A single phenylalanine stood among the leucines and polar side chains of the site on the target, a ribosomal protein eL8/eL30/eS12/Gadd45 domain-containing protein from Clostridiaceae.

Target sequence: MSNKFLSLLGLAQRSGNLITGEDTCEIYIKKGKVKLIIVAHDASENTKKKFHDLCVYRNIKIITYGDRDEMSHAIGKSNRAVYGIKDMAFSETLIKLITEDGHSVKNSGGE

Starting minibinder, 84 residues: SNYPPTYYQGEAALATVFLEGHSREQILDANRIIADESLSPEERVERLKALGMSSAARIYARAVKGGMEEELIESARVDLKELQ

Structure prediction before any mutation:
């Protein structure tokens, strides 16, 4: 996980373009306010399945990426497994950084 | 801790994100544009696009909309001192 990804995640948080936490992210998904969901790779299988199903139903991009401790630290929180990006420009740039780090996007065909 | 520092302070956040694929001269020019208080945010966006930094311009626009303009000016000033 790159310093560039963590830096952008922190900027998204500080500028009001990121939400986090399972309950909050679910609410925002249902309101149609989310462009991208990132679920930490060390989230529980129940959490991963829940958000995959929510996002697929609503055509929201979802990626399993990173670990909860590093991502939580980047935004000044703890124990956050789920991250919602509210803005398309942040979303597209974060996806680019994840792709450049060599991770597959879950909904991109499962290579 | 062994974790990367938090980015609540805004230091180097924009410059760090946009370093890949850009020359040192482009990064210096981008920071000069962001730090120029005589420019409006809209003028900064257009100048960043003119440098070929459209991704940076879009992120800048959204961060400013989120209330980060003054913090990004200060971050660019710090980066200019370190890059020069």
């Amino acid at each position: 996980m790159s310093n560039k990804f963590l830096s952008l995640l922190g900027l998204a948080q500080r500028s009001g373009n990121l939400i986090t936490g399972e309950d909050t992210c679910e609410i925002y998904i249902k309101k149609g306010k989310v462009k991208l969901i990132i679920v930490a790779h060390d989230a529980s299988e129940n959490t991963k399945k829940k958000f995959h199903d929510l996002c697929v139903y609503r055509n929201i991009k979802i990626i399993t990426y990173g670990d909860r401790d590093e991502m939580s630290h980047a935004i000044g929180k703890s124990n956050r497994a789920v991250y919602g990006i509210k803005d398309m420009a942040f979303s597209e740039t974060l996806i680019k950084l994840i792709t450049e780090d060599g991770h597959s996007v879950k909904n991109s065909g499962g290579e | 801790s062994n974790y990367p520092p938090t980015y609540y302070q805004g230091e180097a956040a924009l410059a760090t994100v946009f370093l890949e694929g850009h020359s040192r001269e482009q990064i210096l020019d981008a920071n000069r544009i962001i730090a120029d208080e005589s420019l409006s945010p809209e003028e900064r966006v257009e100048r960043l696009k003119a440098l070929g930094m459209s991704s940076a311009a879009r992120i800048y626009a959204r961060a400013v909309k989120g209330g980060m303009e003054e913090e990004l000016i200060e971050s660019a000033r710090v980066d200019l001192k370190e890059l020069q």

That phenylalanine, F90, lay against the binder's helix 4. Each design below mutated the template, meaning the best binder so far. All structures and binding effects were predicted by computation, and none was measured.

## Design 1

V17A shortened a helix 1 valine resting on target L8. R62H, in helix 4, replaced an arginine that touched target F90 and formed a salt bridge with D87. M68R, in helix 5, replaced a methionine lying against target R14 and S15. With these mutations, predicted affinity fell sharply. No reliable pose emerged, and their effects could not be separated.

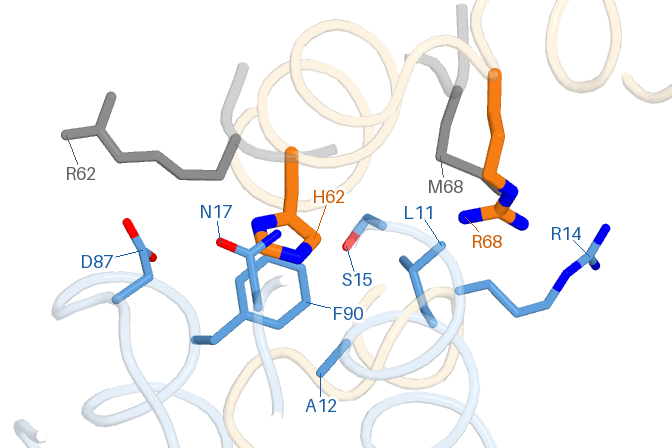
R62H and M68R overlaid on the template's pose, with old side chains gray, new ones orange and target residues, including R14, S15, D87 and F90, blue. Here and below, any dashes link polar atoms that lie close in one sampled model; the text counts only contacts that most of the models share.

## Design 2

Y8L and L19Q altered loop residues, the first without lasting contact and the second grazing target K4. A63I enlarged a helix 4 alanine that brushed target L11, S15 and F90. The computed verdict was severe impairment, with no dependable pose. Isoleucine may have crowded the interface, although it was not tested alone.

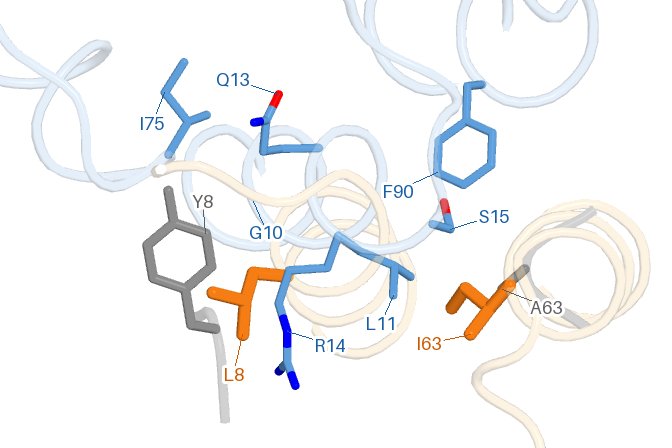
Y8L and A63I overlaid on the template's pose, near target L11, R14, S15 and F90.

## Design 3

Next came V17D and I59Y, replacing the valine on target L8 and a helix 4 isoleucine on target A89 and F90. They hurt predicted binding badly, leaving the pose uncertain. Either a charge beside leucine or an oversized ring could have been responsible.

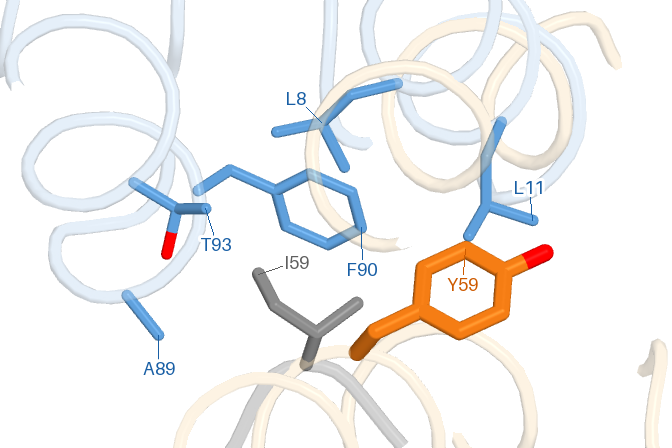
I59Y overlaid on the template's pose, among target L8, A89, F90 and T93.

## Design 4

P4S changed a loop proline lacking stable contact, and M68W replaced the methionine on target R14 and S15. Binding dropped steeply in the model, with no convincing pose. The rigid indole perhaps could not fit where a flexible chain had lain.

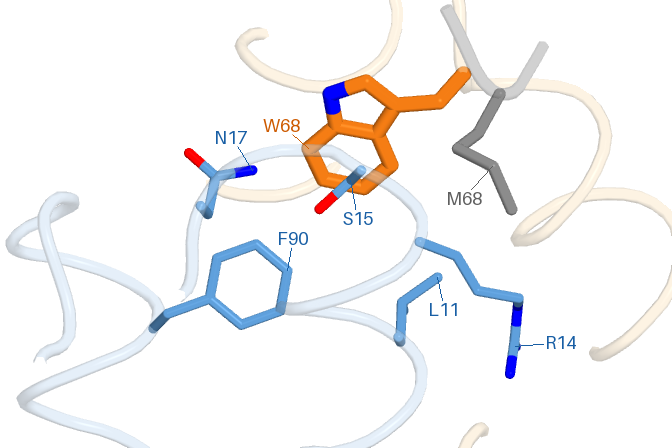
M68W beside target L11, R14 and S15.

## Design 5

T16L replaced a helix 1 threonine that rested on target K4. This variant was predicted to bind better and became the template. The binder shifted, setting its L16 against target L11 and its L19 against target T93, while its E20 moved away from the like-charged target E100. Leucine probably suited both the helix and the nonpolar target surface better than threonine had.

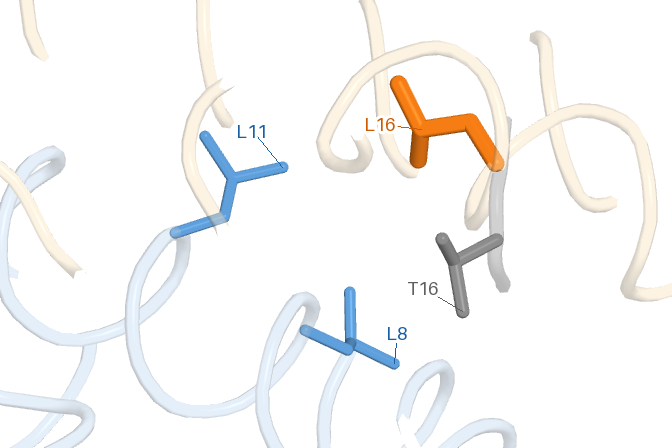
T16L with target L8 and L11, the previous binder superimposed on the new pose.

## Design 6

In helix 4, S54D and S55I changed serines without lasting contacts, while R62S removed the arginine on target D87 and F90. Relative to the template, the modelled interaction was stronger, and all three mutations were kept. Binder I55 reached target T93, while S62 hydrogen-bonded to target D87 and still touched F90. Binder D54 found no steady partner. Added nonpolar packing plausibly helped, and the salt bridge appeared dispensable in this combination.

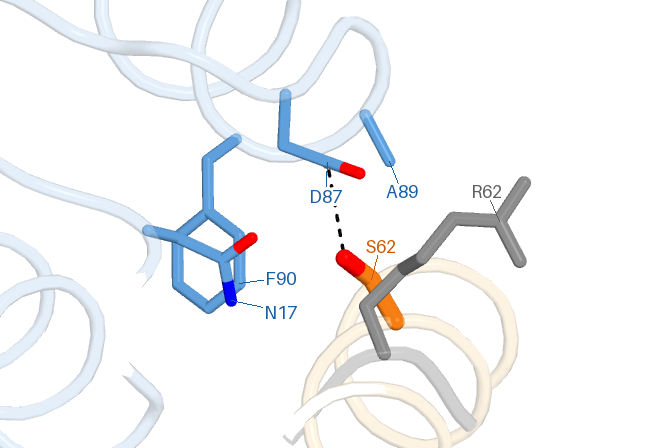
R62S with target N17, D87, A89 and F90.

## Design 7

G66H added a side chain in helix 4, where glycine had only grazed target S15. Through this mutation, expected affinity fell greatly, and the binder could not be placed reliably. The position may have lacked room, or required a backbone shape that glycine adopts most easily.

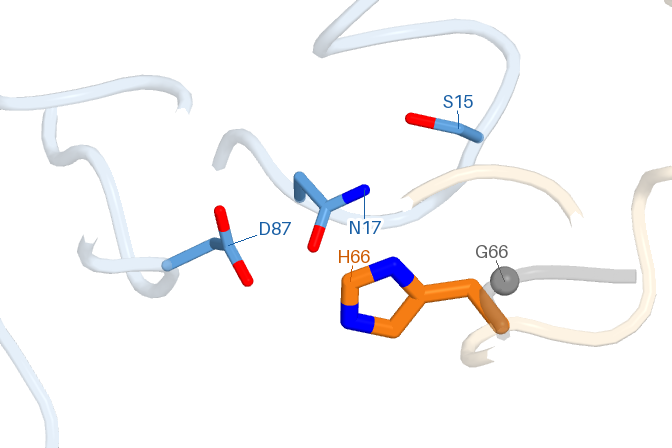
G66H overlaid on the template's pose, near target S15, N17 and D87.

## Design 8

A12E, in helix 1, and G66R replaced small residues that brushed target L11 and S15, respectively. E71D shortened the helix 5 glutamate paired with target R14. The predicted result was greatly impaired binding, without a trustworthy pose. Charge beside leucine, loss of glycine and a shorter reach for the salt bridge were all possible causes.

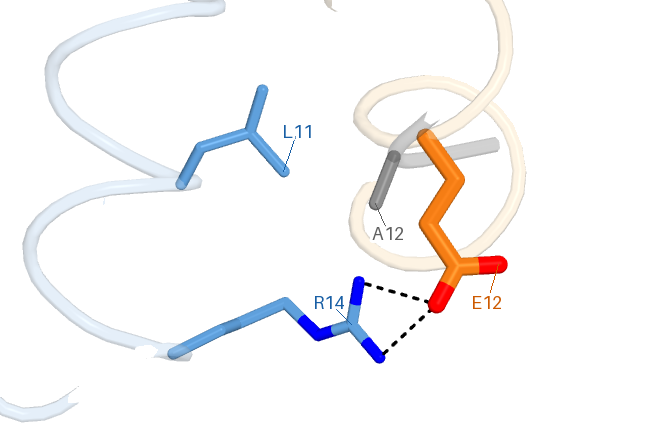
A12E beside target L11 and R14.

## Design 9

G66Y again replaced the glycine bordering target S15. It did great harm to computed binding. The tyrosine lay against target S15, G16 and N17, but binder I59 lost contact with target L8. As with histidine and arginine, a large side chain here probably disturbed the seating of helix 4.

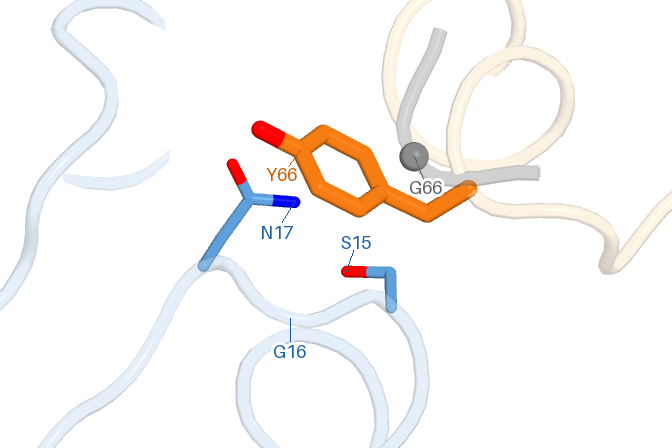
G66Y with target S15, G16 and N17.

## Design 10

L19Y was tried at a loop leucine resting on target L8 and T93. Binding dropped, according to the model. The tyrosine held no stable contact, and the pose moved: binder Y7 met target N3 and binder Y8 met target L11, while binder I55 left target T93. The ring apparently could not take over leucine's packing.

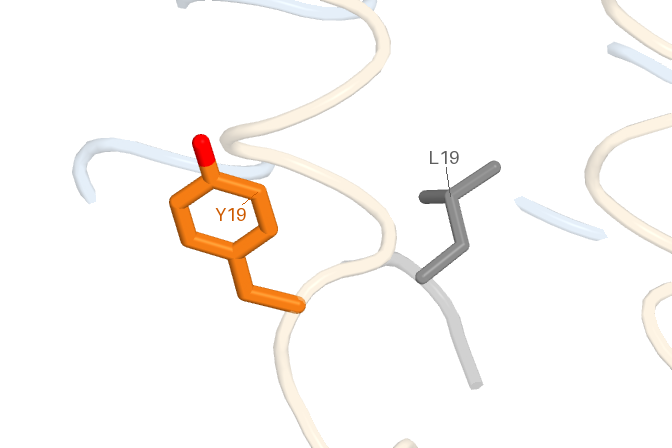
L19Y, with the previous binder superimposed on the new pose and no target residue close enough to draw.

## Design 11

A15G removed a helix 1 methyl group from against target S7, and A63G removed one lightly touching target S15 and F90. The variant was expected to bind far worse and had no credible pose. Glycine's flexibility may have destabilized the helices, besides costing packing.

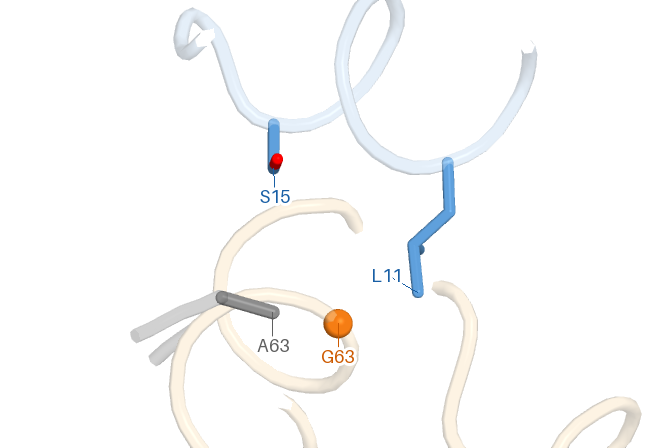
A63G near target L11 and S15.

## Design 12

I59Y, now alone, replaced the isoleucine nestled among target L8, A89, F90 and T93. It made the predicted interaction much weaker than the template's. No reliable pose was found, suggesting that this pocket was too small for tyrosine.

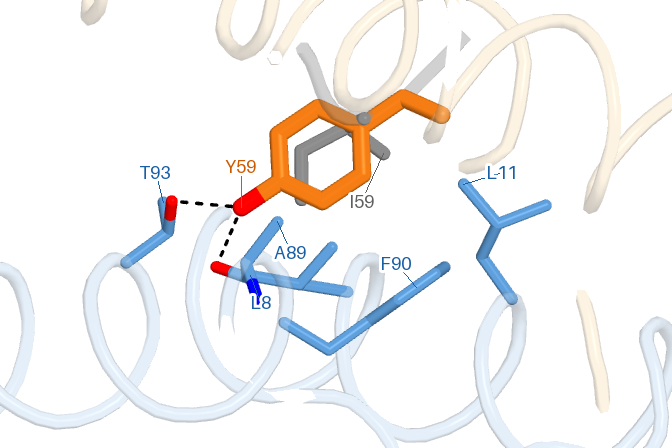
I59Y among target L8, L11, A89, F90 and T93.

## Design 13

Q9E changed a loop glutamine that by now had no steady partner, and I59T shrank the isoleucine among target L8, A89, F90 and T93. With this pair, computed affinity rose greatly, and the design became the template.

Binder T59 still lay against target A89 and F90, but also hydrogen-bonded to the A89 backbone and to T93. Binder E9 merely skimmed target R14. The pose shifted, bringing binder A12, L14 and L19 against target L11, K4 and K96, respectively. Threonine, with a methyl for packing and a hydroxyl for hydrogen bonding, plausibly matched this partly polar pocket, although neither mutation was isolated.

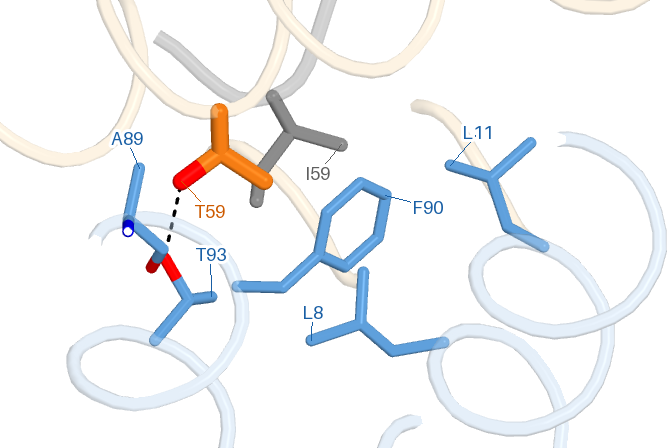
I59T among target L8, L11, A89, F90 and T93.

## Design 14

M68L replaced the methionine spanning target L11, R14 and S15. The modelled verdict was impaired binding. Leucine kept the same partners, but binder A12 lost target L11. Given the earlier designs with arginine and tryptophan, the position seemed to prefer an unbranched, flexible, nonpolar chain.

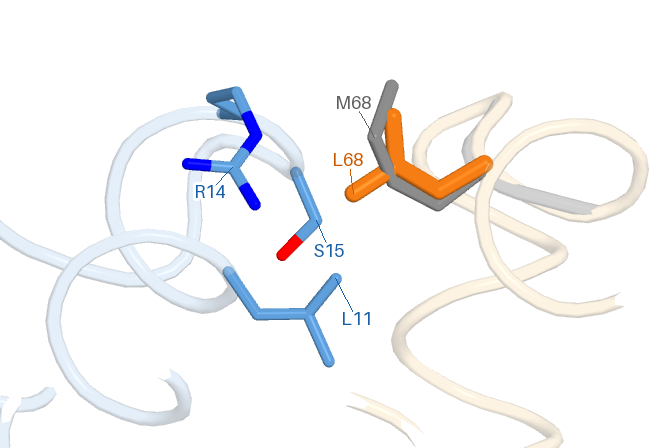
M68L against target L11, R14 and S15.

## Design 15

Y7H altered a loop tyrosine without stable contact, and L16V shortened a leucine that now only brushed target L8, L11 and T93. Together they hurt predicted binding. Neither new residue engaged the target steadily, and binder A12 and E20 lost target L11 and E100, respectively. Valine, branched near the backbone like the original threonine, may have supported helix 1 less well.

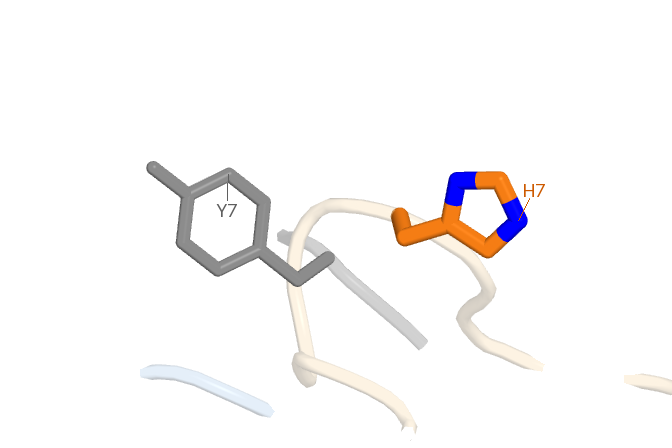
Y7H, with the previous binder superimposed on the new pose and no target residue within drawing range.

## Design 16

P5F was tried at a loop proline with no lasting contact. Modelled binding held about steady, and the template was retained. The phenylalanine lay against target R14, but this extra contact brought no evident benefit.

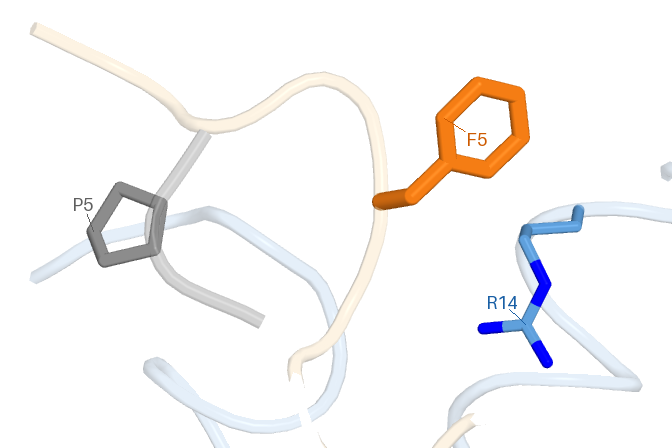
P5F beside target R14, the previous binder superimposed on the new pose.

## Design 17

L16K replaced the leucine grazing target L8, L11 and T93. E20M replaced a loop glutamate that touched target E100 and shared a backbone hydrogen bond with it, despite their like charges. The variant bound far worse in the prediction. Methionine met target K96, L97 and E100, but lysine found no steady partner. The binder shifted, gaining other contacts while its Y8, A12 and L14 lost target S7, L11 and K4. A charge near the target's leucines may have driven the rearrangement.

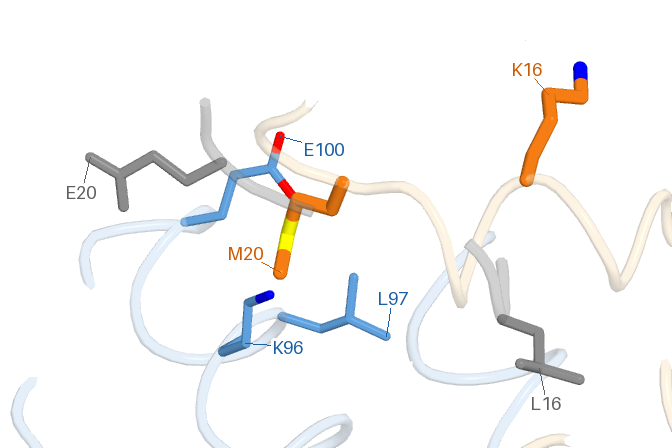
E20M and L16K with target K96, L97 and E100, the previous binder superimposed on the new pose.

## Design 18

E11S changed a loop residue skimming target N3, K4 and S7, and F18Q removed a loop ring resting on target K4. T59Y replaced the threonine hydrogen-bonded to target A89 and T93. Relative to the template, the computed interaction was far weaker, with no dependable pose. Tyrosine at binder position 59 was a likely contributor, given its earlier result alone.

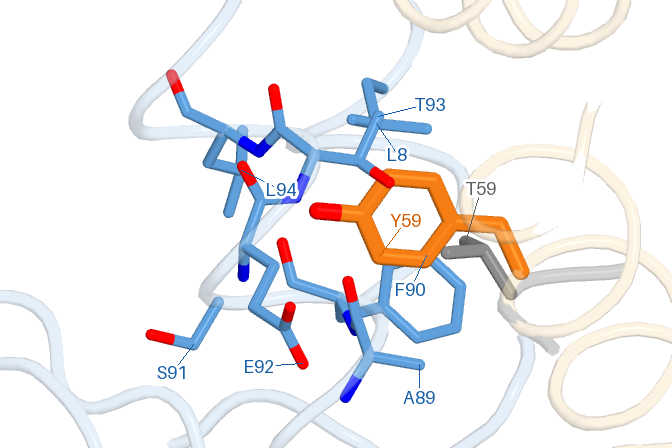
T59Y overlaid on the template's pose, near target L8, A89, F90 and T93.

## Design 19

P4S and P5S replaced loop prolines, the first brushing target G76 and the second lacking steady contact. T59L replaced the threonine held against target A89, F90 and T93. With these mutations, predicted affinity fell. The serines made little contact, while leucine touched target L8, A89, F90 and T93 without hydrogen bonding. Helix 1 lost packing on target L11 and K4, though binder A15 and L19 gained target S7 and T93. Losing the hydroxyl was a plausible cause, but so was loosening the loop.

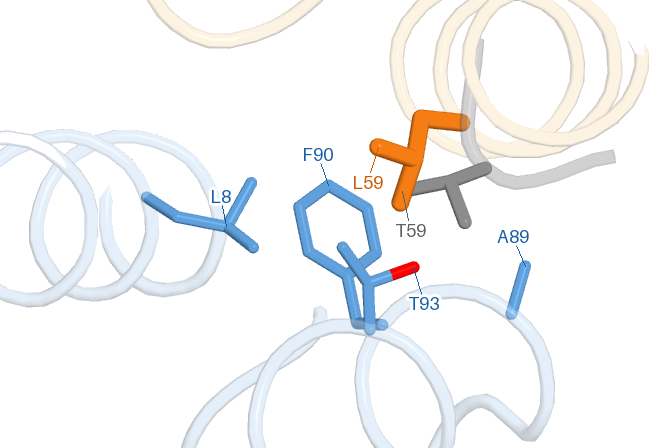
T59L among target L8, A89, F90 and T93.

## What the predictions favored

Design 13 was the best overall, with far better predicted binding than the start. It carried Q9E, T16L, S54D, S55I, I59T and R62S.

Final sequence: SNYPPTYYEGEAALALVFLEGHSREQILDANRIIADESLSPEERVERLKALGMDIAARTYASAVKGGMEEELIESARVDLKELQ

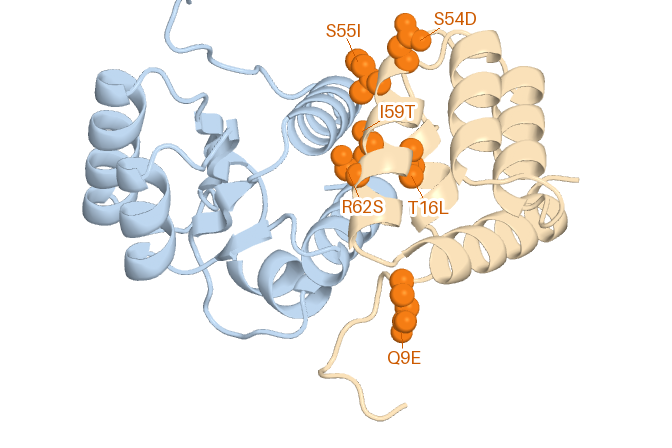
The final complex, with the target pale blue, the binder pale orange and side chains differing from the start as orange spheres.

The predictions favored compact residues on binder helix 4 around target F90: threonine at 59 to hydrogen-bond with target A89 and T93, serine at 62 for target D87, and alanine at 63. Nearby, binder I55 supplied nonpolar packing on target E92, T93 and K96, and binder R58 paired with target E92.

Target L11 was covered by the binder's nonpolar A12, A63, M68 and L72, with methionine preferred at 68, while binder E71 formed a salt bridge with target R14. Leucine was favored at binder positions 16 and 19, and binder L14, A15 and F18 lay along target K4.

The predictions argued against tyrosine at binder positions 59 and 19, and against large replacements for binder G66. Less certainly, because those mutations came in groups, they also disfavored charges or glycines on the contact face of helix 1. Added contacts were of little value when they displaced the packing already in place.